The target is a SEC7 domain-containing protein from Gossypium, and the sequence used here may be only one domain of it. SEC7 domains are best known for switching on small ARF-family GTPases. The binder is a minibinder of 86 residues, built mostly from helices.

Target: MELSLIKGGSLFNRKPSKGIEFLINTKKVGNSLEEVAAFLKNNTAGLSETVIGDYLGEREEFALRVMHTYVDSFNFKSMDFGEAIRFFLRGFRLPGEHRK

Starting binder: MFEREIRRLLEAIERLLESVAPRDRKFKKEAKEIMKEVKEMYKKGRVGWIFVFAYAILRIVRKYGKNNREEAEELIRRLDRIRRRR

The two are predicted to dock like this:
Amino acid sequence: MELSLIKGGSLFNRKPSKGIEFLINTKKVGNSLEEVAAFLKNNTAGLSETVIGDYLGEREEFALRVMHTYVDSFNFKSMDFGEAIRFFLRGFRLPGEHRK
Amino acid sequence: MFEREIRRLLEAIERLLESVAPRDRKFKKEAKEIMKEVKEMYKKGRVGWIFVFAYAILRIVRKYGKNNREEAEELIRRLDRIRRRR
């Protein structure tokens, strides 16, 4: 449907920083840390989970700040320590895997 | 080397986790399992996810382990320094 979003997702999977830049420049993703982090968290553009991790671990300062924002967006209020960690480790993989 | 820095950081995080609730057997068992899984990510070449999960663990320790807040903050700074040097 949205050509720029599809193209941006494909570019992200090859060159994550370039994909993010393209999506921001074409206004498919806002340029704030929160908007980029939400885009990665919601993963509506077919982003590879492996590549999401690659981007979040890049040395570039914006990506580092996105990674902090990404992690800080998870709500652990009602969880004990073990629950919070297991939720985080599994939550990213589970929403995409159990679609049947 | 980068690998050695990451390994030392993960060891420091593991020691921090052991100090957060030393009398809680459930917590200690879960912490060991979690750290084993994070170390396995390194073997699989998932370096980016290591930074994500290490940060998440340290943020949770900061929130839940009040006596360990300052050490968790220091380890976050070290994590970010290692990342900036890759």

All poses, contacts and changes in binding below are a prediction model's reasonable estimates; nothing here has been measured.

The starting design lays helices 2 and 3 across a largely greasy surface of the target, with helix 4 along one edge. From helix 3, the binder's V52, F53, A56 and I60 meet target residues such as L56, F76, F81, I85, F88 and L89. Y55 rests against the target's M67, H68 and V71 and hydrogen-bonds to D72, while R59 forms a salt bridge with that same D72. W49 covers the target's G53, L56 and F92. On helix 4, R83 hydrogen-bonds to the target's backbone around L56, E58 and A63, and R84 pairs with E61. Just beyond, R86 reaches the backbone of G57.

## Y55R/I57L

Is the Y55R/I57L variant a poorer binder of the target than the running best, here the starting design?

Result: Yes, it is predicted to be a poorer binder. Y55 touches the target's M67, H68 and V71 and hydrogen-bonds to D72. R55 keeps M67 and H68, now hydrogen-bonding to H68, but loses V71 and D72. L57 gains contact with I85. Perhaps a charged, flexible arginine suits this partly greasy patch less well than tyrosine's ring. The starting design stays the running best.

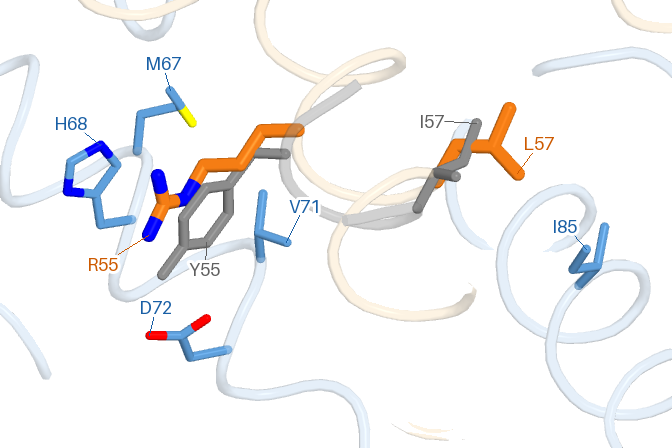
Y55R/I57L, with the old side chains in gray, the new ones in orange and the target's M67, H68, V71, D72 and I85 in blue. The close-ups each come from a single predicted structure, whose polar contacts are dashed; the discussion ignores those that don't recur across predictions.

## F51L/V52P

Up, down, or flat: binding after F51L/V52P?

Result: Down, and by a large predicted margin. Both residues lie in helix 3. L51 touches the target's G57, and P52 still meets L56 while adding M67, so the direct contacts look intact. The losses are nearby: Y55 gives up V71 and its hydrogen bond to D72. Proline fits poorly inside a helix, so a disturbed helix 3 is a likely cause, though F51L came with it. The running best is unchanged.

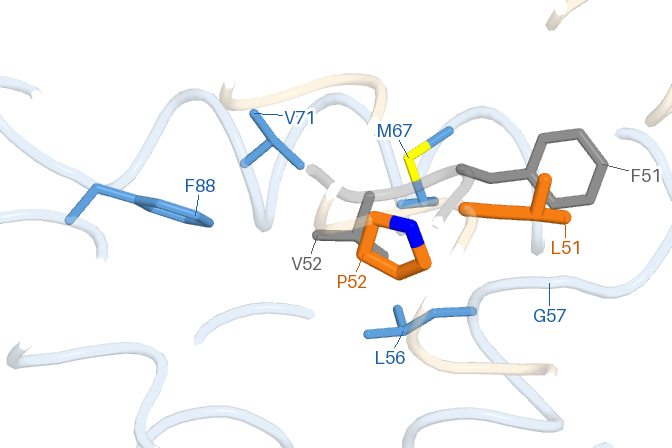
F51L/V52P, with the target's L56, G57, M67, V71 and F88.

## I34E/R59G

Describe the change in predicted affinity resulting from I34E/R59G.

Result: Predicted affinity falls. On helix 2, I34 touches the target's I85 and L89; E34 keeps L89 and gains a salt bridge with R93. On helix 3, G59 has no side chain to replace R59's salt bridge with D72. The new ion pair evidently does not make up the difference, perhaps because a charge now sits where a greasy side chain was. The two substitutions are not separated, and the starting design remains the running best.

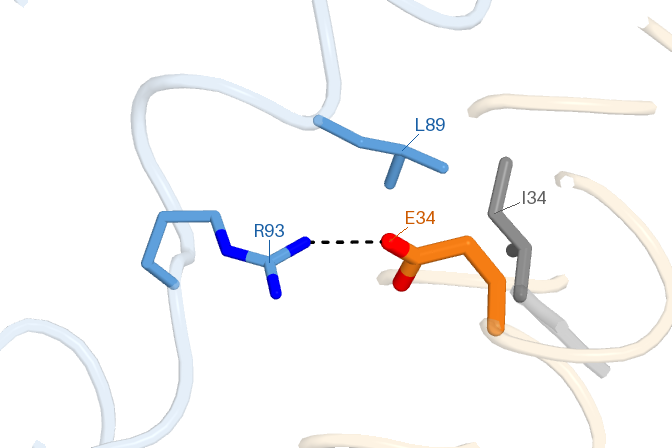
I34E, with the old binder laid onto the new pose and the target's L89 and R93 shown.

## F27W/M41V

True or false: with F27W/M41V, the binder no longer binds the target as well as the running best.

Result: False; it is predicted to bind just as well. F27, on helix 2, rests against the target's F81. W27 does the same and also reaches G82. Position 41 has no steady target contact before or after. Tryptophan probably passes here because it is another large aromatic. Y64 loses its hydrogen bond to the backbone of F76, without a visible penalty. With no gain, the substitutions are not carried forward.

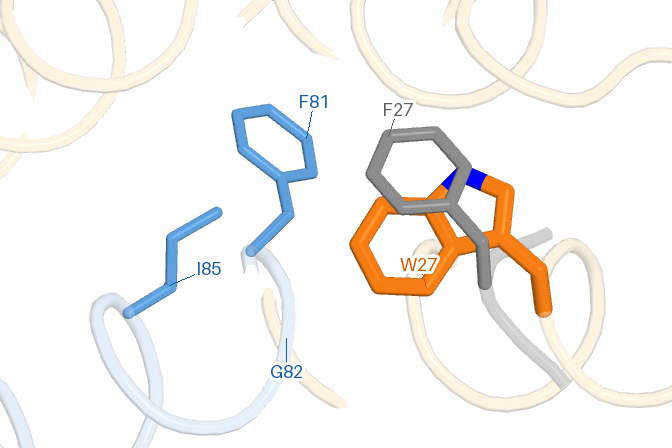
F27W, with the target's F81, G82 and I85.

## F27Y/R84K/R86L

Where does the F27Y/R84K/R86L variant land relative to the running best?

Result: Below it, by prediction. Y27 moves from the target's F81 to I85. K84 loses the salt bridge with E61, the contact with L64 and the backbone hydrogen bond to the target's R59. L86 no longer hydrogen-bonds to the backbone of G57, as expected of a side chain with no polar group. Y55 also loses its bond to D72. Three substitutions share the blame, and the starting design stays in front.

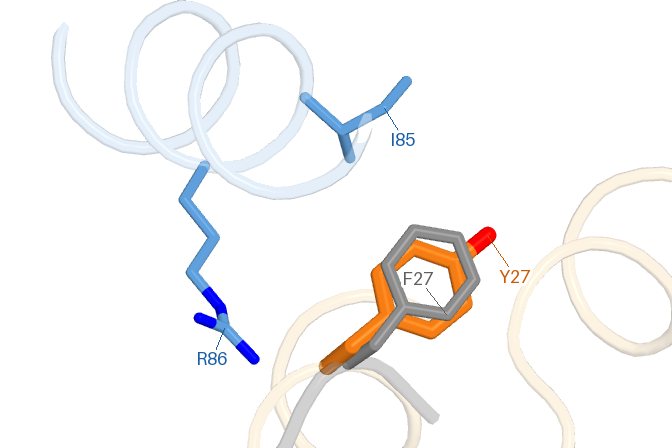
F27Y, with the old binder laid onto the new pose and the target's I85 and R86 shown.

## L17T/D80E

Is the L17T/D80E variant a poorer binder of the target than the running best?

Result: No, it is predicted to be an equivalent binder. T17, on helix 1, still touches the target's F81. On helix 4, E80 keeps the hydrogen bond to H68 but loses contact with L64. Aspartate and glutamate carry the same charge, which may be why the swap is tolerated. The running best does not change.

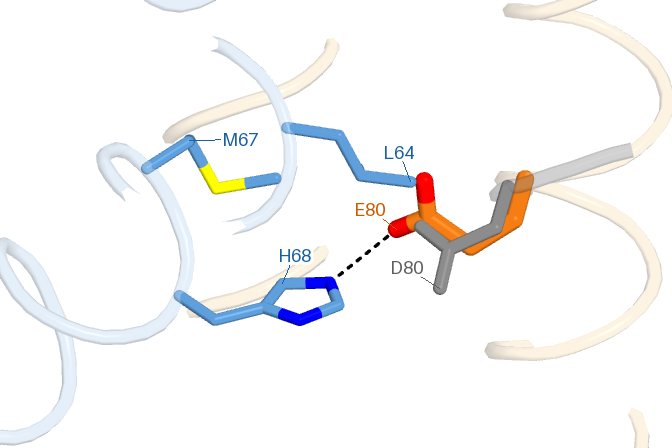
D80E, with the target's L64, M67 and H68.

## W49H/R59H/Y64H

Up, down, or flat: binding after W49H/R59H/Y64H?

Result: Up, by prediction. All three sit on helix 3. W49 covers E49, I52, G53, L56 and F92 of the target; H49 instead touches T50, G53 and D54, and hydrogen-bonds to D54 and to the backbone of T50 and D54. H59 swaps R59's salt bridge with D72 for a hydrogen bond and adds V71. H64 trades a hydrogen bond to the backbone of F76 for contact with F76 and F81. Histidine's mix of ring and polarity may suit this mixed surface, but no single substitution can be credited. This variant becomes the running best.

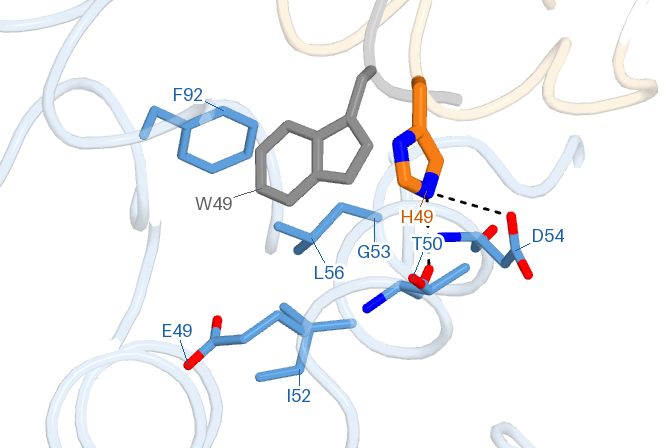
W49H, with the target's E49, T50, I52, G53, D54, L56 and F92.

## H64K/K66P

Describe the change in predicted affinity resulting from H64K/K66P.

Result: Predicted affinity holds steady. K64 gives up H64's contacts with the target's F76 and F81, but hydrogen-bonds to the backbone of F76 and M79 and sits against D80. Polar contacts may simply offset the lost greasy ones. Position 66 has no steady target contact either way. The running best keeps H64 and K66.

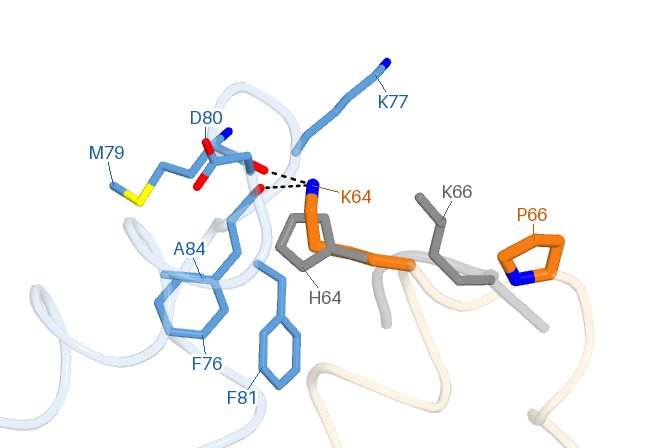
H64K/K66P, with the target's F76, K77, M79, D80, F81 and A84.

## I34A/R86Q

True or false: with I34A/R86Q, the binder no longer binds the target as well as the running best.

Result: False; it is predicted to bind better now. A34 is smaller than I34 and shifts its contact from the target's L89 to F81. Q86 keeps R86's hydrogen bond to the backbone of G57 and its contact with the target's R59, presumably because glutamine is also polar. Nearby, E30 gains G82 and H59 gains F76, while several other contacts disappear. The contacts do not show where the gain comes from, or which substitution brings it. Both are carried forward in the new running best.

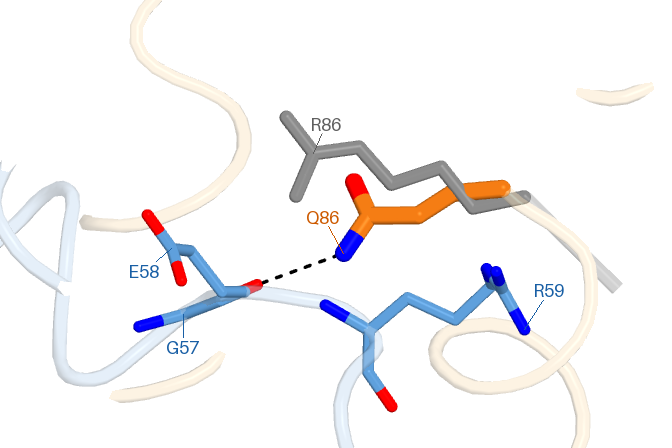
R86Q, with the target's G57, E58 and R59.

## G48K/K63I

Where does the G48K/K63I variant land relative to the running best?

Result: Above it, by prediction. At the start of helix 3, G48 has almost no contact with the target, whereas K48 reaches D54, G57 and E58. Farther along, K63 has no steady partner, whereas I63 rests against F76. The reading is one of matched chemistry: a positive charge near two acids, and a greasy side chain on an aromatic one. How much each contributes is unknown. Both substitutions join the running best.

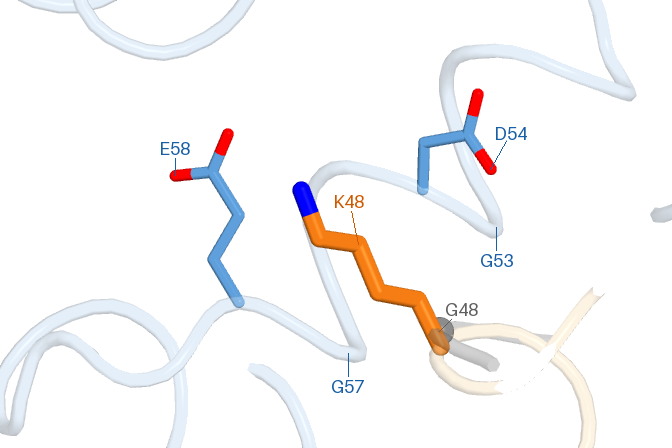
G48K, with the target's G53, D54, G57 and E58.

## V52I/H59K

Is the V52I/H59K variant a poorer binder of the target than the running best?

Result: Yes, it is predicted to be a poorer binder. I52 touches the same target residues as V52: L56, M67, F88 and F92. K59 forms a salt bridge with D72 but loses V71 and F76, perhaps because lysine has no ring to lay against them. The binder's K26 also loses its salt bridge with the target's D80. The pair is not separated, and the running best keeps V52 and H59.

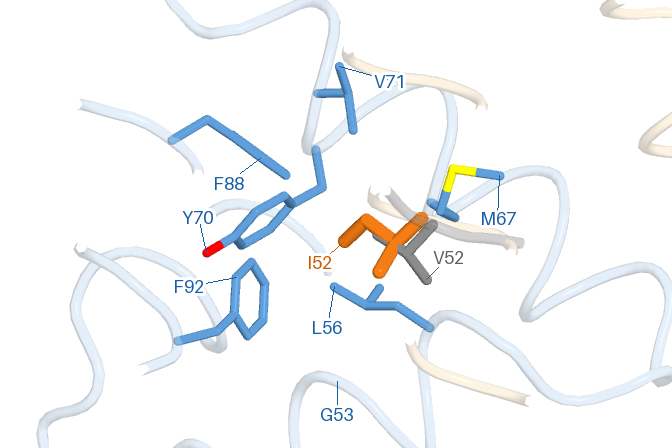
V52I, with the target's G53, L56, M67, Y70, V71, F88 and F92.

## F53Y/A56I

Up, down, or flat: binding after F53Y/A56I?

Result: Down, by prediction. F53 sits among the target's I85, F88 and L89. Y53 keeps only L89 of these and turns up beside F92 and L94. I56 keeps F88 and adds V71. One possible cause is tyrosine's polar hydroxyl in a greasy pocket, but the bulkier residue at 56 could matter as much. K26 again loses the target's D80. The running best stands.

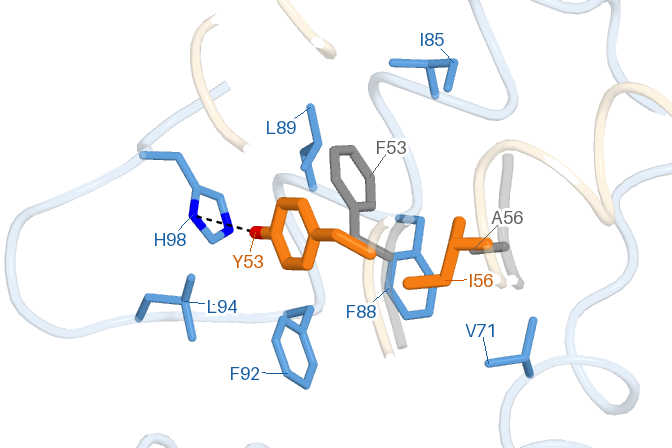
F53Y/A56I, with the target's V71, I85, F88, L89, F92, L94 and H98.

## F51Y/Y55L/R83K

Describe the change in predicted affinity resulting from F51Y/Y55L/R83K.

Result: Predicted affinity falls. L55 still touches M67, H68 and V71 but, with no polar group, cannot keep Y55's hydrogen bond to D72. That is a plausible weakness, though not an isolated one. Y51 settles against G57. K83 retains R83's hydrogen bonds to the backbone of L56 and E58 and even touches more of the target. The running best keeps all three original residues.

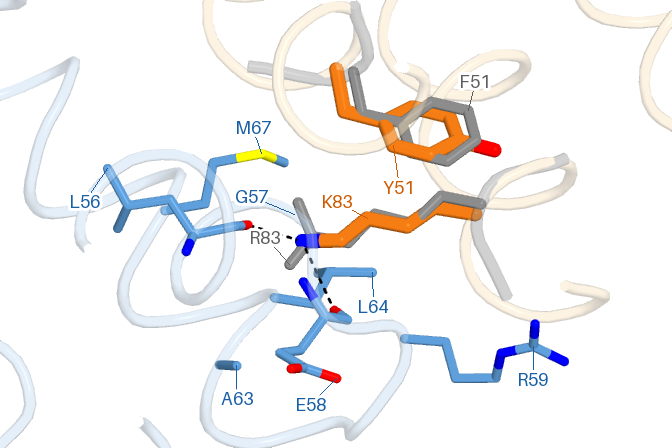
F51Y and R83K, with the target's L56, G57, E58, R59, A63, L64 and M67.

## E30D/V38I/R83Q

True or false: with E30D/V38I/R83Q, the binder no longer binds the target as well as the running best.

Result: False; it is predicted to bind just as well. D30 still touches F81 and G82, and exchanges a hydrogen bond to G82's backbone for a salt bridge with the target's R86. Position 38 has no steady target contact. Q83 keeps the hydrogen bonds to the backbone of L56 and E58 and adds G57, so a neutral polar side chain seems able to do arginine's work here. Nothing is carried forward.

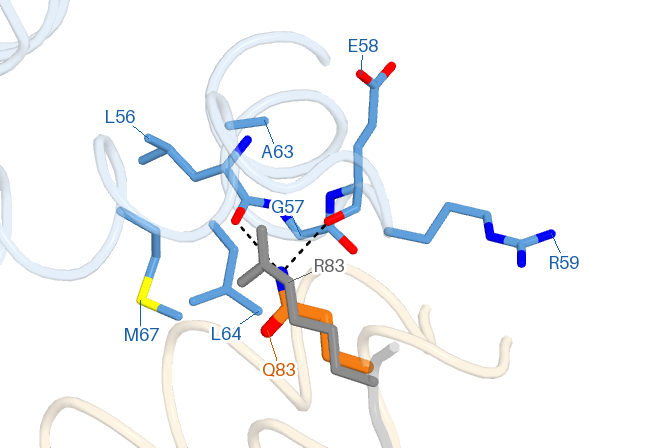
R83Q, with the target's L56, G57, E58, R59, A63, L64 and M67.

## K26S/A56H/I63M

Where does the K26S/A56H/I63M variant land relative to the running best?

Result: Below it, by prediction. H56 keeps F88 and adds V71 and F76, so position 56 gains contacts even as the variant loses ground. M63 leaves F76 for K77. S26 gives up K26's salt bridge with the target's D80; serine has no charge to offer, which may be part of the cost. The three effects cannot be separated. The running best is unchanged.

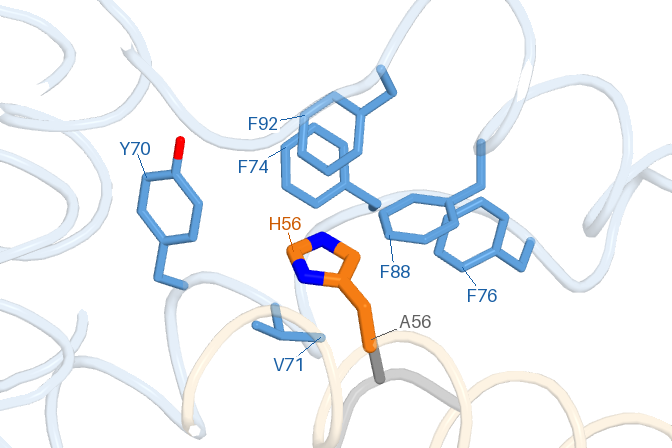
A56H, with the target's Y70, V71, F74, F76, F88 and F92.

## F53V/R83Q

Is the F53V/R83Q variant a poorer binder of the target than the running best?

Result: No, it is predicted to be an equivalent binder. V53 is smaller than F53 and keeps L89 but not I85 or F88. Q83 again holds the backbone of L56 and E58 and adds G57. Valine is at least still greasy, which may soften the loss, and I57 picks up I85 nearby. The running best retains F53 and R83.

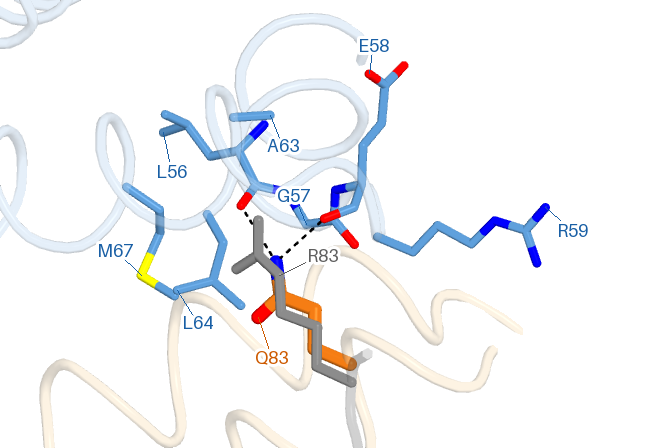
R83Q beside F53V, with the target's L56, G57, E58, R59, A63, L64 and M67.

## E30D/E40K

Up, down, or flat: binding after E30D/E40K?

Result: Flat, by prediction. D30 again gains a salt bridge with the target's R86 in place of the hydrogen bond to G82's backbone; both residues are acidic, so a near-even trade is plausible. K40 comes only marginally close to E97, although neighboring K44 forms a salt bridge with it. These additions bring no predicted gain, and the contacts do not say why. Neither substitution is kept.

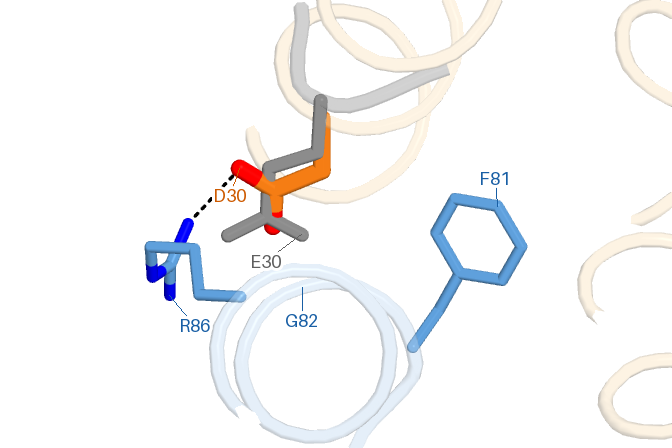
E30D, with the target's F81, G82 and R86.

## E40D/Q86E

Describe the change in predicted affinity resulting from E40D/Q86E.

Result: Predicted affinity falls. Position 40 has no steady target contact before or after. E86 loses Q86's side-chain hydrogen bond to the backbone of G57, and its own backbone bonds to the target's R59 instead. Losing the G57 bond is the likeliest reason visible, though E40D is not ruled out. The running best keeps E40 and Q86.

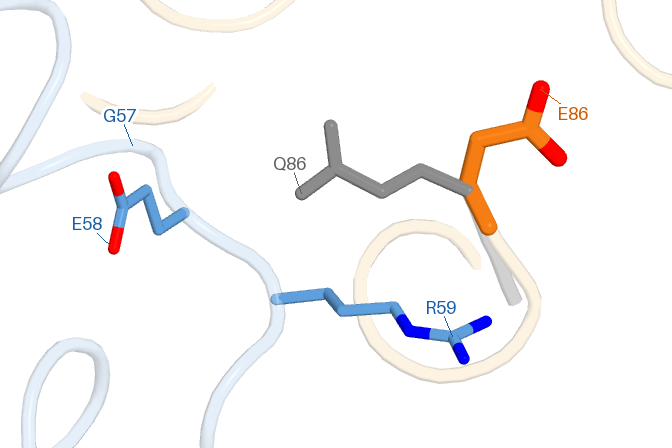
Q86E, with the target's G57, E58 and R59.

## The best design, and what this target wants

The overall best is the G48K/K63I variant, which also carries W49H/R59H/Y64H and I34A/R86Q. It is predicted to bind far better than the starting design.

Final binder: MFEREIRRLLEAIERLLESVAPRDRKFKKEAKEAMKEVKEMYKKGRVKHIFVFAYAILHIVRIHGKNNREEAEELIRRLDRIRRRQ

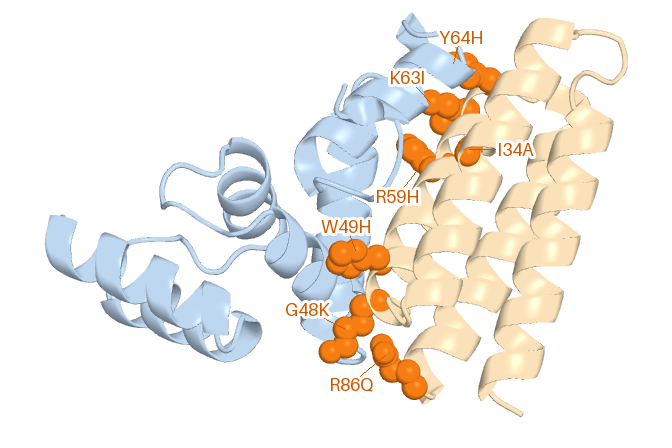
The whole final complex, with the target in pale blue, the binder in pale orange and the side chains that differ from the start as orange spheres.

The predictions favor a binder whose helix 3 carries most of the interface. Position 55 favors tyrosine, which combines contact with M67, H68 and V71 with a hydrogen bond to D72. Every variant that loses that bond is predicted to bind less well, though always with other changes present. Position 59 favors histidine, which meets D72, V71 and F76 together; glycine and lysine both appear in weaker variants.

At the start of helix 3, lysine at 48 and histidine at 49 suit the polar, acidic stretch around T50, D54 and E58. Position 63 favors isoleucine against F76. Position 64 accepts histidine or lysine. Position 52 wants a greasy residue that keeps the helix intact, and proline there is best avoided. Position 53 looks safer greasy, as phenylalanine or perhaps valine, than as tyrosine. Alanine at 56 is the safe choice, since both larger replacements sit in weaker variants.

On helix 2, position 34 favors small, uncharged alanine over glutamate. Position 27 takes a large aromatic, with phenylalanine and tryptophan about equal. Position 30 accepts either acid, and lysine at 26 is worth keeping for the target's D80.

Along the helix 4 edge, the need is for polar side chains that reach the target's backbone. Position 83 accepts arginine or glutamine, and position 86 favors glutamine over leucine or glutamate. Arginine at 84, paired with E61, is also best left alone.

Most of these substitutions were tried in company, so each preference is a lead to test singly, not a settled rule.